# Fitting a nanobody to a bacterial nucleotidyltransferase domain

Charged side chains and exposed backbone groups are comfortable in water, so a binder that buries them must supply new partners. This site on a bacterial nucleotidyltransferase domain-containing protein mixes such groups with proline and phenylalanine rings, across loops and neighbouring helices. The problem is to satisfy the polar groups while covering the nonpolar ones.

All structures and binding effects here are a model's plausible estimates, not measurements.

Target sequence: MPELQVEPKDLRIIQRILRTLVPGMEVWAFGSRVHGENLKPFSDLDLVVISPVPLPCLQMLDLKEAFTESDLPFKVDLLDWSTLGESFRKKIAQSYLVVQLS

Starting nanobody: QVKLEESGGGSVQTGGSLRLTCAASGRTSSVKQMGWFRQAPGKEREFVSGIVLKRGYKGYADSVKGRFTISRDNAKNTVDLQMNSLKPEDTAIYYCAAARRKQMTPLPSEYDYWGQGTQVTVSS

The predicted pose of the binder on its target:
Amino acid sequence: MPELQVEPKDLRIIQRILRTLVPGMEVWAFGSRVHGENLKPFSDLDLVVISPVPLPCLQMLDLKEAFTESDLPFKVDLLDWSTLGESFRKKIAQSYLVVQLS
Amino acid sequence: QVKLEESGGGSVQTGGSLRLTCAASGRTSSVKQMGWFRQAPGKEREFVSGIVLKRGYKGYADSVKGRFTISRDNAKNTVDLQMNSLKPEDTAIYYCAAARRKQMTPLPSEYDYWGQGTQVTVSS
């Protein structure tokens, strides 16, 4: 099965932050760490929170700050599904991995 | 402030090797990663290699992967770039850079401190 292309210790960091700050929300990873094309050690990790309505600004800020202060060696690019255009949603839906179930 | 000093530049023939060293001094506890950029005449400064100091997590530009090796010595606050199998297109001024963020970045604008640069010239 395809796996998210991060080291196991980094996956544990990602999961802990998501469980703590967006508990009960489905989160997808997409982009180069999912499909492997042009993947580099410094490639961002692209995450999208599958939210039915826009997340509160402070919740998103806290989530972004938690990733920035973590020991992850790459940036995390966080998106809110409810704020994305339909064409981008379709692109994400073509290739993703679920990193947190609702 | 953090001061970065490069050494080890020079001239070498195609296929040769050089080892660059960057020494950091000053308030180095705030530095979380160091790396190397290069700038050839008429071109923009480009990422060569980086290392996150705590974890030793390394990254390389595609053009140098397999030929260059970055390493660090946290006790000495130094980072080295071993450059093997050098080509004329590696000719550039090489700059050491350092950043306070933990996350590796290939973007020059995201580095907080810069050295003055050291010339590397690779002849045919």
């Amino acid at each position: 099965m395809p796996e998210l292309q991060v080291e196991p210790k980094d996956l544990r960091i990602i999961q802990r932050i998501l469980r703590t700050l967006v508990p009960g929300m489905e989160v997808w990873a997409f982009g180069s760490r999912v499909h492997g094309e042009n993947l580099k050690p410094f490639s961002d990790l692209d995450l999208v929170v599958i939210s039915p309505v826009p997340l509160p600004c402070l919740q998103m800020l806290d989530l972004k700050e938690a990733f920035t202060e973590s020991d992850l060696p790459f940036k995390v690019d966080l998106l809110d599904w409810s704020t994305l255009g339909e064409s981008f949603r379709k692109k994400i839906a073509q290739s993703y991995l679920v990193v947190q179930l609702s | 402030q953090v001061k970065l000093e490069e050494s080890g530049g020079g001239s070498v023939q195609t296929g040769g090797s050089l080892r660059l060293t960057c020494a950091a001094s000053g308030r180095t506890s705030s530095v979380k990663q160091m790396g190397w950029f290069r700038q050839a005449p008429g071109k923009e400064r480009e990422f060569v290699s980086g290392i996150v100091l705590k974890r030793g997590y390394k990254g390389y530009a595609d053009s140098v992967k397999g030929r260059f090796t970055i390493s660090r010595d946290n006790a000495k606050n130094t980072v080295d770039l071993q450059m093997n199998s050098l080509k004329p297109e590696d000719t550039a001024i090489y700059y050491c850079a350092a950043a306070r963020r933990k996350q590796m970045t290939p973007l020059p604008s995201e580095y907080d401190y810069w050295g003055q640069g050291t010339q590397v010239t690779v002849s045919s």

Numbering runs sequentially along each chain, without an antibody scheme. Every mutation is in the nanobody, and each mutant is built from and compared with the running best.

## 1. Gly56→Asp

Gly56, in CDR2, has no lasting contact with the target. Aspartate here is predicted to boost binding, and this mutant becomes the running best. Asp56 makes no lasting contact either, so the interface does not explain the gain. Replacing a flexible glycine may steady the loop.

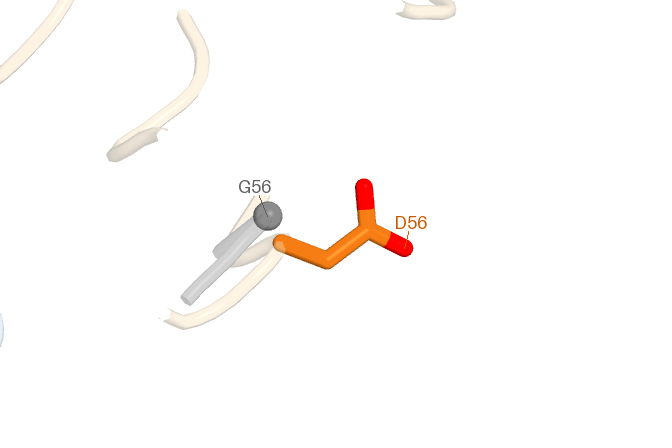
Gly56→Asp, with no target residue near enough to draw; close-ups show old side chains in gray, new ones in orange and target residues in blue. In every panel, a dashed line is a polar contact in that particular model; the description keeps to bonds found in a majority of the models.

## 2. Gln103→Thr/Pro106→Tyr

In CDR3, Gln103 hydrogen-bonds to the backbone of target Thr68 and Leu72 and lies against Pro73, Phe74 and Lys75. Nanobody Pro106 rests on target Phe42.

Predicted affinity falls sharply, and the model cannot place the nanobody reliably. Threonine may be too short to reach glutamine's partners, or tyrosine may distort a loop that proline holds in shape.

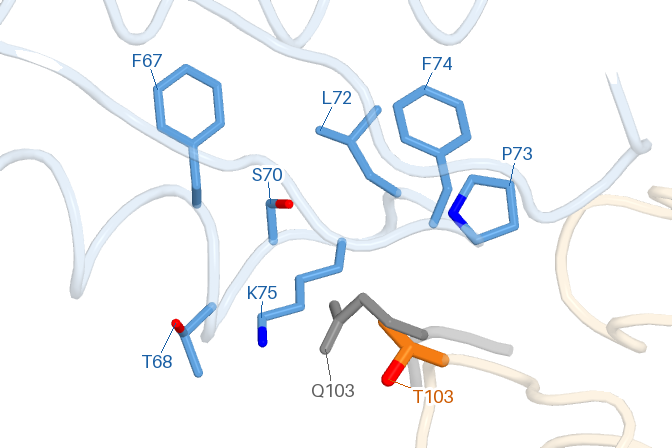
Gln103→Thr, with target Thr68, Leu72, Pro73, Phe74 and Lys75.

## 3. Lys54→His/Arg55→Met/Lys102→Tyr

Lys54 in CDR2 and Lys102 in CDR3 both form salt bridges with target Asp71, and Lys102 also bonds to the Glu69 backbone. Nanobody Arg55 pairs with target Glu7 and Asp10, bonds to the Asp71 backbone, and touches Pro73 and the like-charged Lys9.

This mutant is predicted to bind far worse, with no dependable binding arrangement. Removing so much positive charge at once may leave the target's acids without partners.

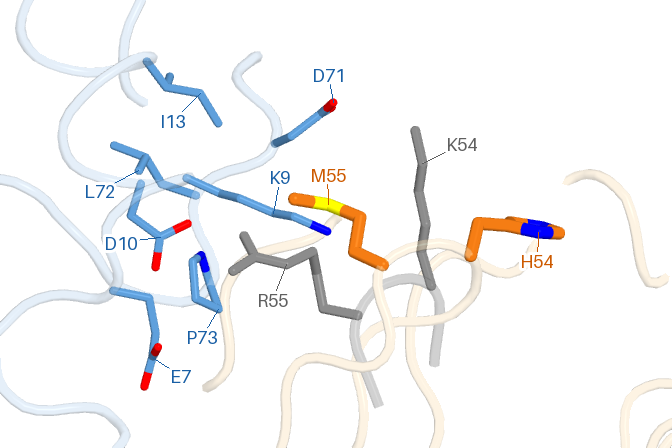
Arg55→Met and Lys54→His, with target Glu7, Lys9, Asp10, Asp71 and Pro73.

## 4. Thr105→Asp/Glu110→Pro

Both positions are in CDR3: Thr105 grazes target Lys75, and Glu110 forms a salt bridge with it. Predicted binding is greatly reduced. The nanobody docks differently, and neither new residue holds a contact. Proline's rigid backbone or the relocated negative charge may reshape the loop.

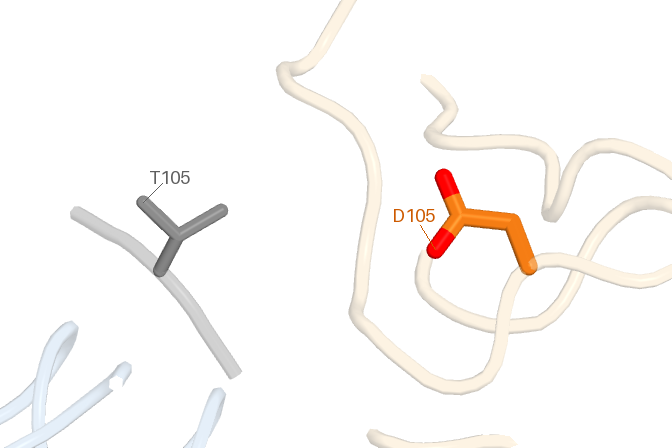
Thr105→Asp, with the old binder laid onto the new pose and no target residue close enough to draw.

## 5. Tyr57→Arg/Arg101→Asn/Glu110→Asp

Tyr57 in CDR2 lies against target Pro41 and Pro73 and hydrogen-bonds to the Pro41 backbone. In CDR3, Arg101 touches the like-charged target Lys75, with which nanobody Glu110 pairs.

The combination is predicted to be very harmful, and its placement is uncertain. Aromatic rings stack well on prolines, so losing tyrosine is a plausible cause, though either CDR3 mutation could contribute.

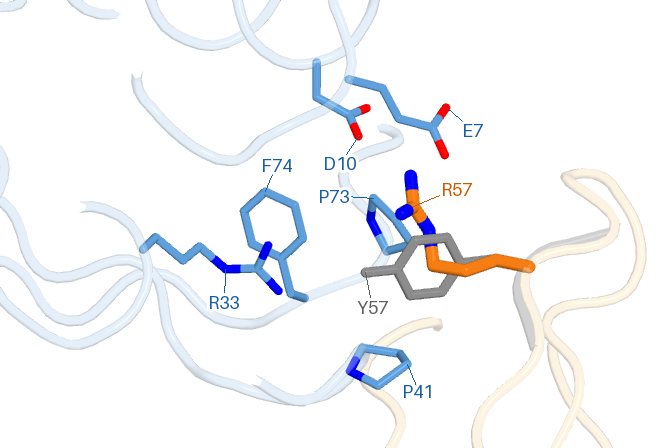
Tyr57→Arg, laid onto the earlier design's pose, with target Arg33, Pro41, Pro73 and Phe74.

## 6. Val52→Thr

Val52 in CDR2 only brushes target Pro73. Threonine is predicted to diminish binding greatly. It makes the same faint contact, so contacts do not account for the loss. The two side chains have nearly the same shape, which suggests that a hydroxyl is costly where a methyl group used to sit.

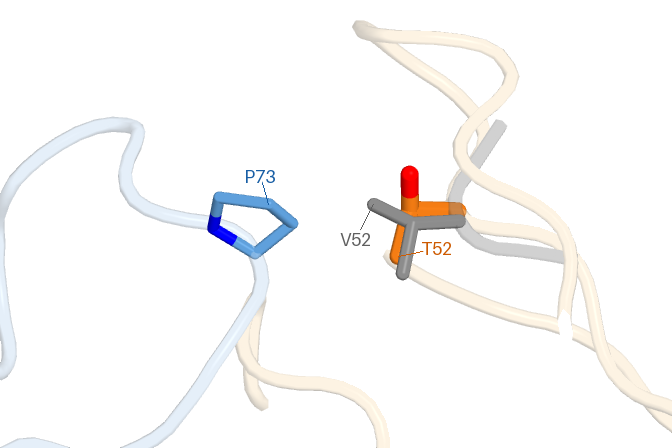
Val52→Thr, with target Pro73.

## 7. Lys54→Ser/Arg100→Lys

Lys54 lies along target Asp71 and pairs with its charge, while Arg100 in CDR3 has no persistent target contact. Predicted affinity falls. Ser54 scarcely reaches Asp71, and Lys100 stays clear of the target. The shortened side chain at 54 is the likelier cause, although the mutations are not separated.

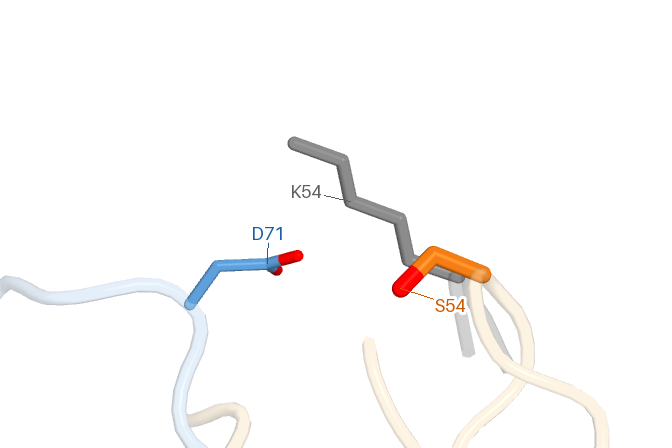
Lys54→Ser, with target Asp71.

## 8. Lys102→Ser

Lys102 forms a salt bridge with target Asp71 and bonds to the Glu69 backbone. With serine, the nanobody is predicted to bind much worse.

Ser102 touches target Asp71 and bonds to the backbone of Ser70 and Leu72. Nanobody Gln103 gains a bond to the target's Ser70 backbone but loses contact with Pro73. Nanobody Arg101 shifts from target Lys75 to Thr68, and Arg55 loses its bond to the target's Asp71 backbone. In this background, the new contacts apparently do not repay those surrendered.

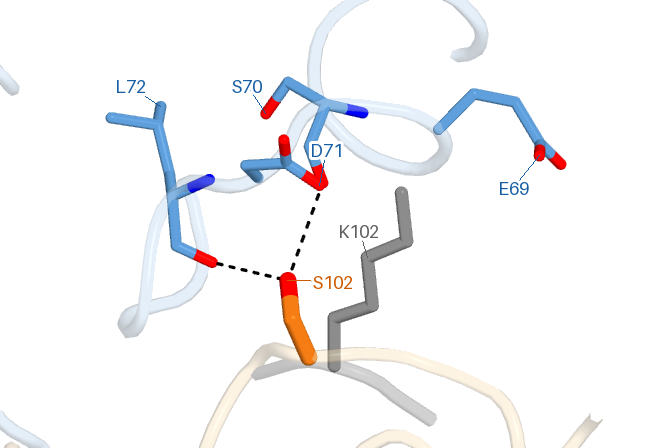
Lys102→Ser, with target Glu69, Ser70, Asp71 and Leu72.

## 9. Arg55→Tyr/Tyr57→Leu

Arg55 pairs with target Glu7 and Asp10, and Tyr57 bonds to the target's Pro41 backbone. Both touch target Pro73. Predicted binding drops steeply, and no convincing complex emerges. Tyrosine cannot form arginine's salt bridges, and leucine has neither a ring nor a hydroxyl, so either mutation could release CDR2.

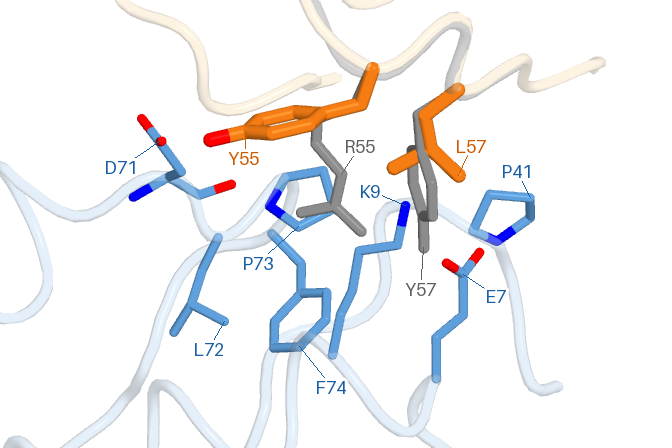
Arg55→Tyr and Tyr57→Leu, laid onto the earlier design's pose, with target Glu7, Lys9, Pro41 and Pro73.

## 10. Lys54→Phe/Lys58→Ile/Glu110→Trp

Lys54 and Glu110 form salt bridges with target Asp71 and Lys75, respectively. Lys58 in CDR2 skims target Pro41. Predicted binding is improved, and these mutations join Asp56 in the running best.

Phe54 lies against target Asp71, Trp110 lies against Lys75, and Ile58 still skims Pro41. Nanobody Arg101 is no longer close to the positive charge of target Lys75, while Lys102 loses its bond to the target's Glu69 backbone. Exposed salt bridges often contribute little because water competes for the charges, so broad rings may serve better. No single mutation can be credited.

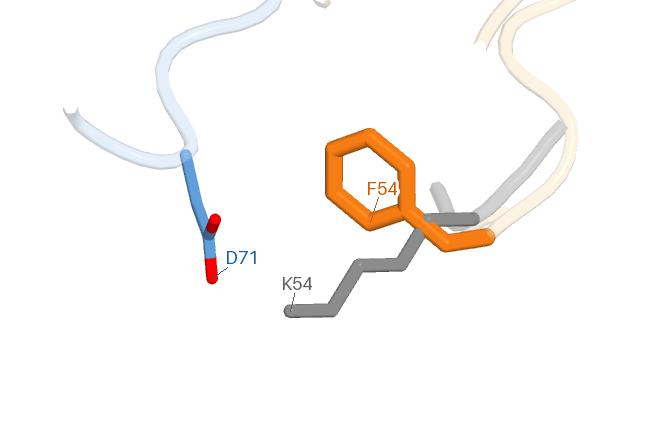
Lys54→Phe, with target Asp71.

## 11. Val52→Trp/Gln103→Leu/Met104→Leu

Val52 lightly touches target Pro73, and Gln103 bonds to the target's Thr68 and Leu72 backbone. Met104 in CDR3 rests on target Phe42 and shares a main-chain hydrogen bond with Pro73.

These mutations are predicted to diminish binding severely, leaving the docking unresolved. Leucine cannot reproduce glutamine's hydrogen bonds, and tryptophan may overfill valine's space.

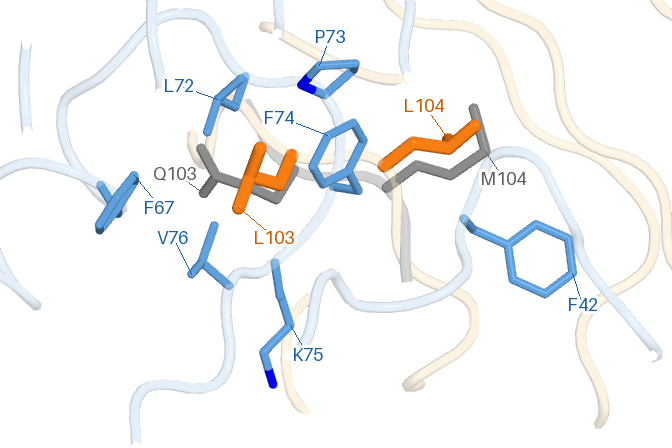
Gln103→Leu and Met104→Leu, laid onto the earlier design's pose, with target Phe42, Leu72, Pro73, Phe74 and Lys75.

## 12. Gly59→Tyr/Gln103→Pro

Gly59 in CDR2 just reaches target Pro41 and Phe42. Gln103 bonds to the target's Thr68 and Leu72 backbone and covers Pro73 through Lys75. The mutant is predicted to bind far worse.

Tyr59 makes fuller contact with target Pro41 and Phe42, and nanobody Lys102 gains bonds to the target's Glu69 and Ser70 backbone. Pro103, however, touches only target Phe74 and Lys75 and cannot donate a hydrogen bond. Losing glutamine's bonds probably outweighs the gains, though tyrosine could also crowd the interface.

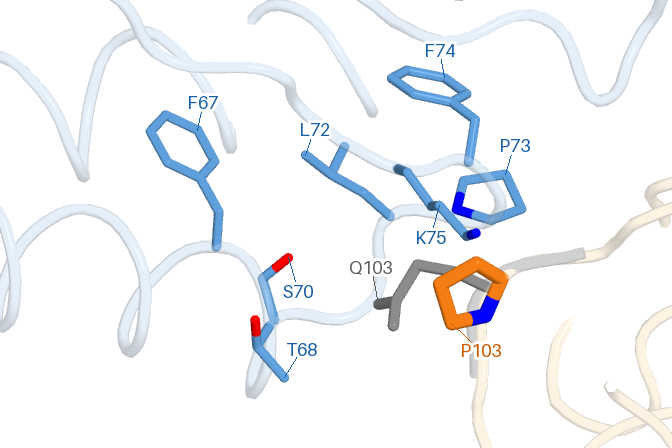
Gln103→Pro, with target Thr68, Leu72, Pro73, Phe74 and Lys75.

## 13. Phe54→Ser/Thr105→Ser

Phe54 rests on target Asp71, and Thr105 grazes target Phe42 and Lys75. Predicted affinity falls a long way. Ser54 hardly meets Asp71, and Ser105 keeps no contact. Serine at 54 has now accompanied a loss in place of both lysine and phenylalanine, hinting that reach matters there, although the threonine's methyl group may also count.

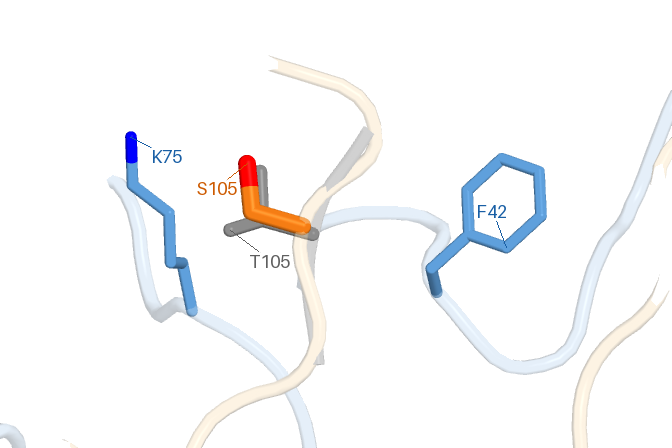
Thr105→Ser, with target Phe42 and Lys75.

## 14. Lys102→Ser/Pro108→Ala

Lys102 now makes only its salt bridge with target Asp71, and Pro108 in CDR3 has no lasting target contact. The pair is predicted to be helpful and enters the running best.

Ser102 again touches target Asp71 and bonds to the Ser70 and Leu72 backbone, while Ala108 stays off the target. This time, nanobody Lys32 in CDR1 takes over the salt bridge with Asp71, and nanobody Arg101 both touches target Thr68 and pairs with Glu69. These replacement bridges may explain the contrast with mutant 8. Alanine could permit them by loosening CDR3, but the mutations inherited from mutant 10 could also be responsible.

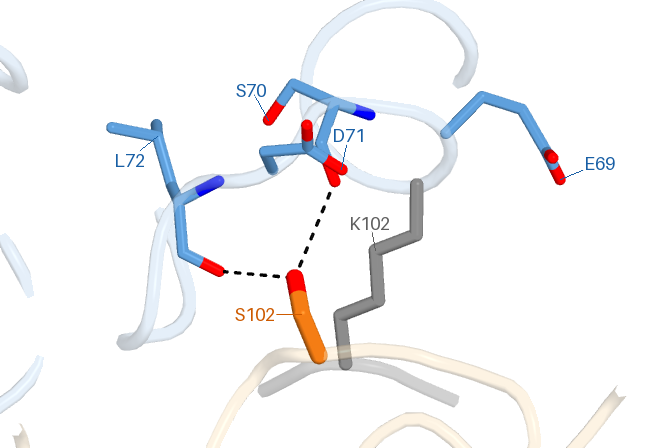
Lys102→Ser, with target Glu69, Ser70, Asp71 and Leu72.

## 15. Gly59→Arg/Arg101→Lys/Thr105→Ile

Gly59 brushes target Pro41 and Phe42, Arg101 touches target Thr68 and pairs with Glu69, and Thr105 lies against target Lys75. Predicted binding is drastically reduced, and the model settles on no trustworthy arrangement. Larger side chains at 59 and 105 may not fit, and lysine may not reproduce arginine's geometry despite its matching charge.

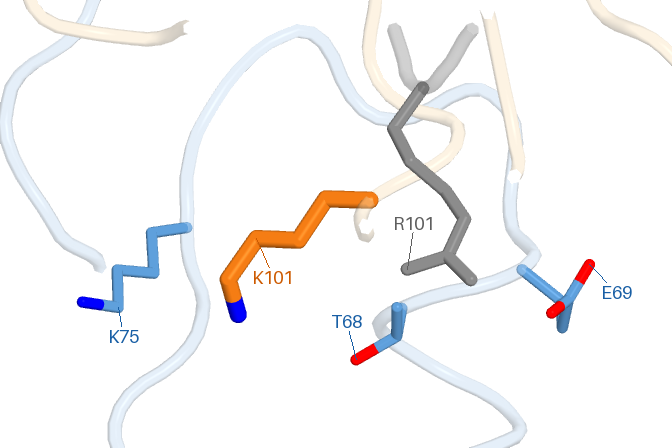
Arg101→Lys, with target Thr68, Glu69 and Lys75.

## 16. Ser102→Arg/Leu107→Met

Ser102 bonds to the target's Ser70 and Leu72 backbone and touches Asp71. Leu107 in CDR3 grazes target Lys75. The mutant is predicted to bind worse.

Met107 keeps that faint contact, while Arg102 trades the backbone bonds for a salt bridge with target Asp71. Nanobody Lys32 and Arg101 lose their salt bridges, and Val52 loses its close fit against target Pro73. In this background, a long cation at 102 seems to displace more than it adds.

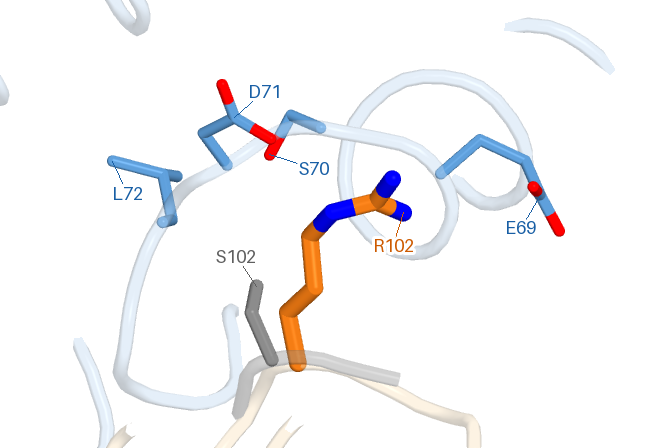
Ser102→Arg, with target Glu69, Ser70, Asp71 and Leu72.

## What this target wants

The best design overall is mutant 14, carrying Lys54→Phe/Gly56→Asp/Lys58→Ile/Lys102→Ser/Pro108→Ala/Glu110→Trp. It is predicted to bind far better than the starting nanobody, and its interface is modelled with confidence.

Final nanobody: QVKLEESGGGSVQTGGSLRLTCAASGRTSSVKQMGWFRQAPGKEREFVSGIVLFRDYIGYADSVKGRFTISRDNAKNTVDLQMNSLKPEDTAIYYCAAARRSQMTPLASWYDYWGQGTQVTVSS

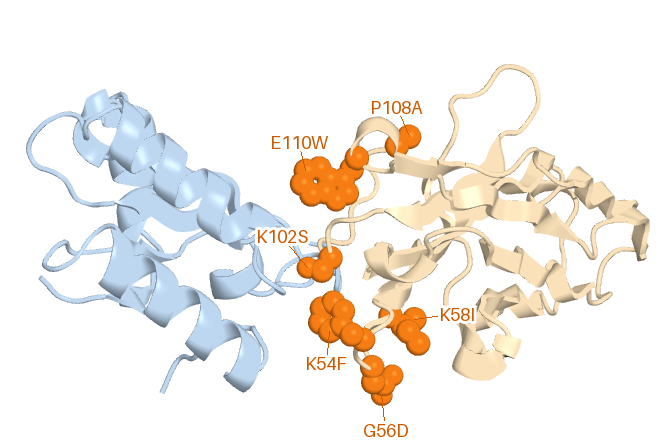
The whole final complex, with the target in pale blue, the binder in pale orange and side chains that differ from the start as orange spheres.

The predictions favor a CDR3 that hydrogen-bonds to the target's backbone between Thr68 and Pro73, using the nanobody's Ser102, Gln103 and the main chain of Met104. Nonpolar cover surrounds these bonds: nanobody Phe47, Met104 and Pro106 meet target Phe42, Val52 meets target Pro73, and Tyr57 spans target Pro41 and Pro73.

The favored charges on the nanobody are Arg55 for target Glu7 and Asp10, Lys32 for Asp71, Arg101 for Glu69, and framework Asp62 for Lys40. Serine at 102 is favored only in the setting where other residues supply the nearby salt bridges. Aromatic rings at nanobody 54 and 110, introduced together with Ile58, suit target Asp71 and Lys75, and Asp56 is favored without touching the target.

The predictions argue against threonine at nanobody 52 and, less directly, against serine at 54, larger residues at 59, or replacing Arg55, Tyr57, Arg101, Gln103 or Thr105. Apart from threonine at 52, these warnings come from combined mutations, so each individual cost remains uncertain.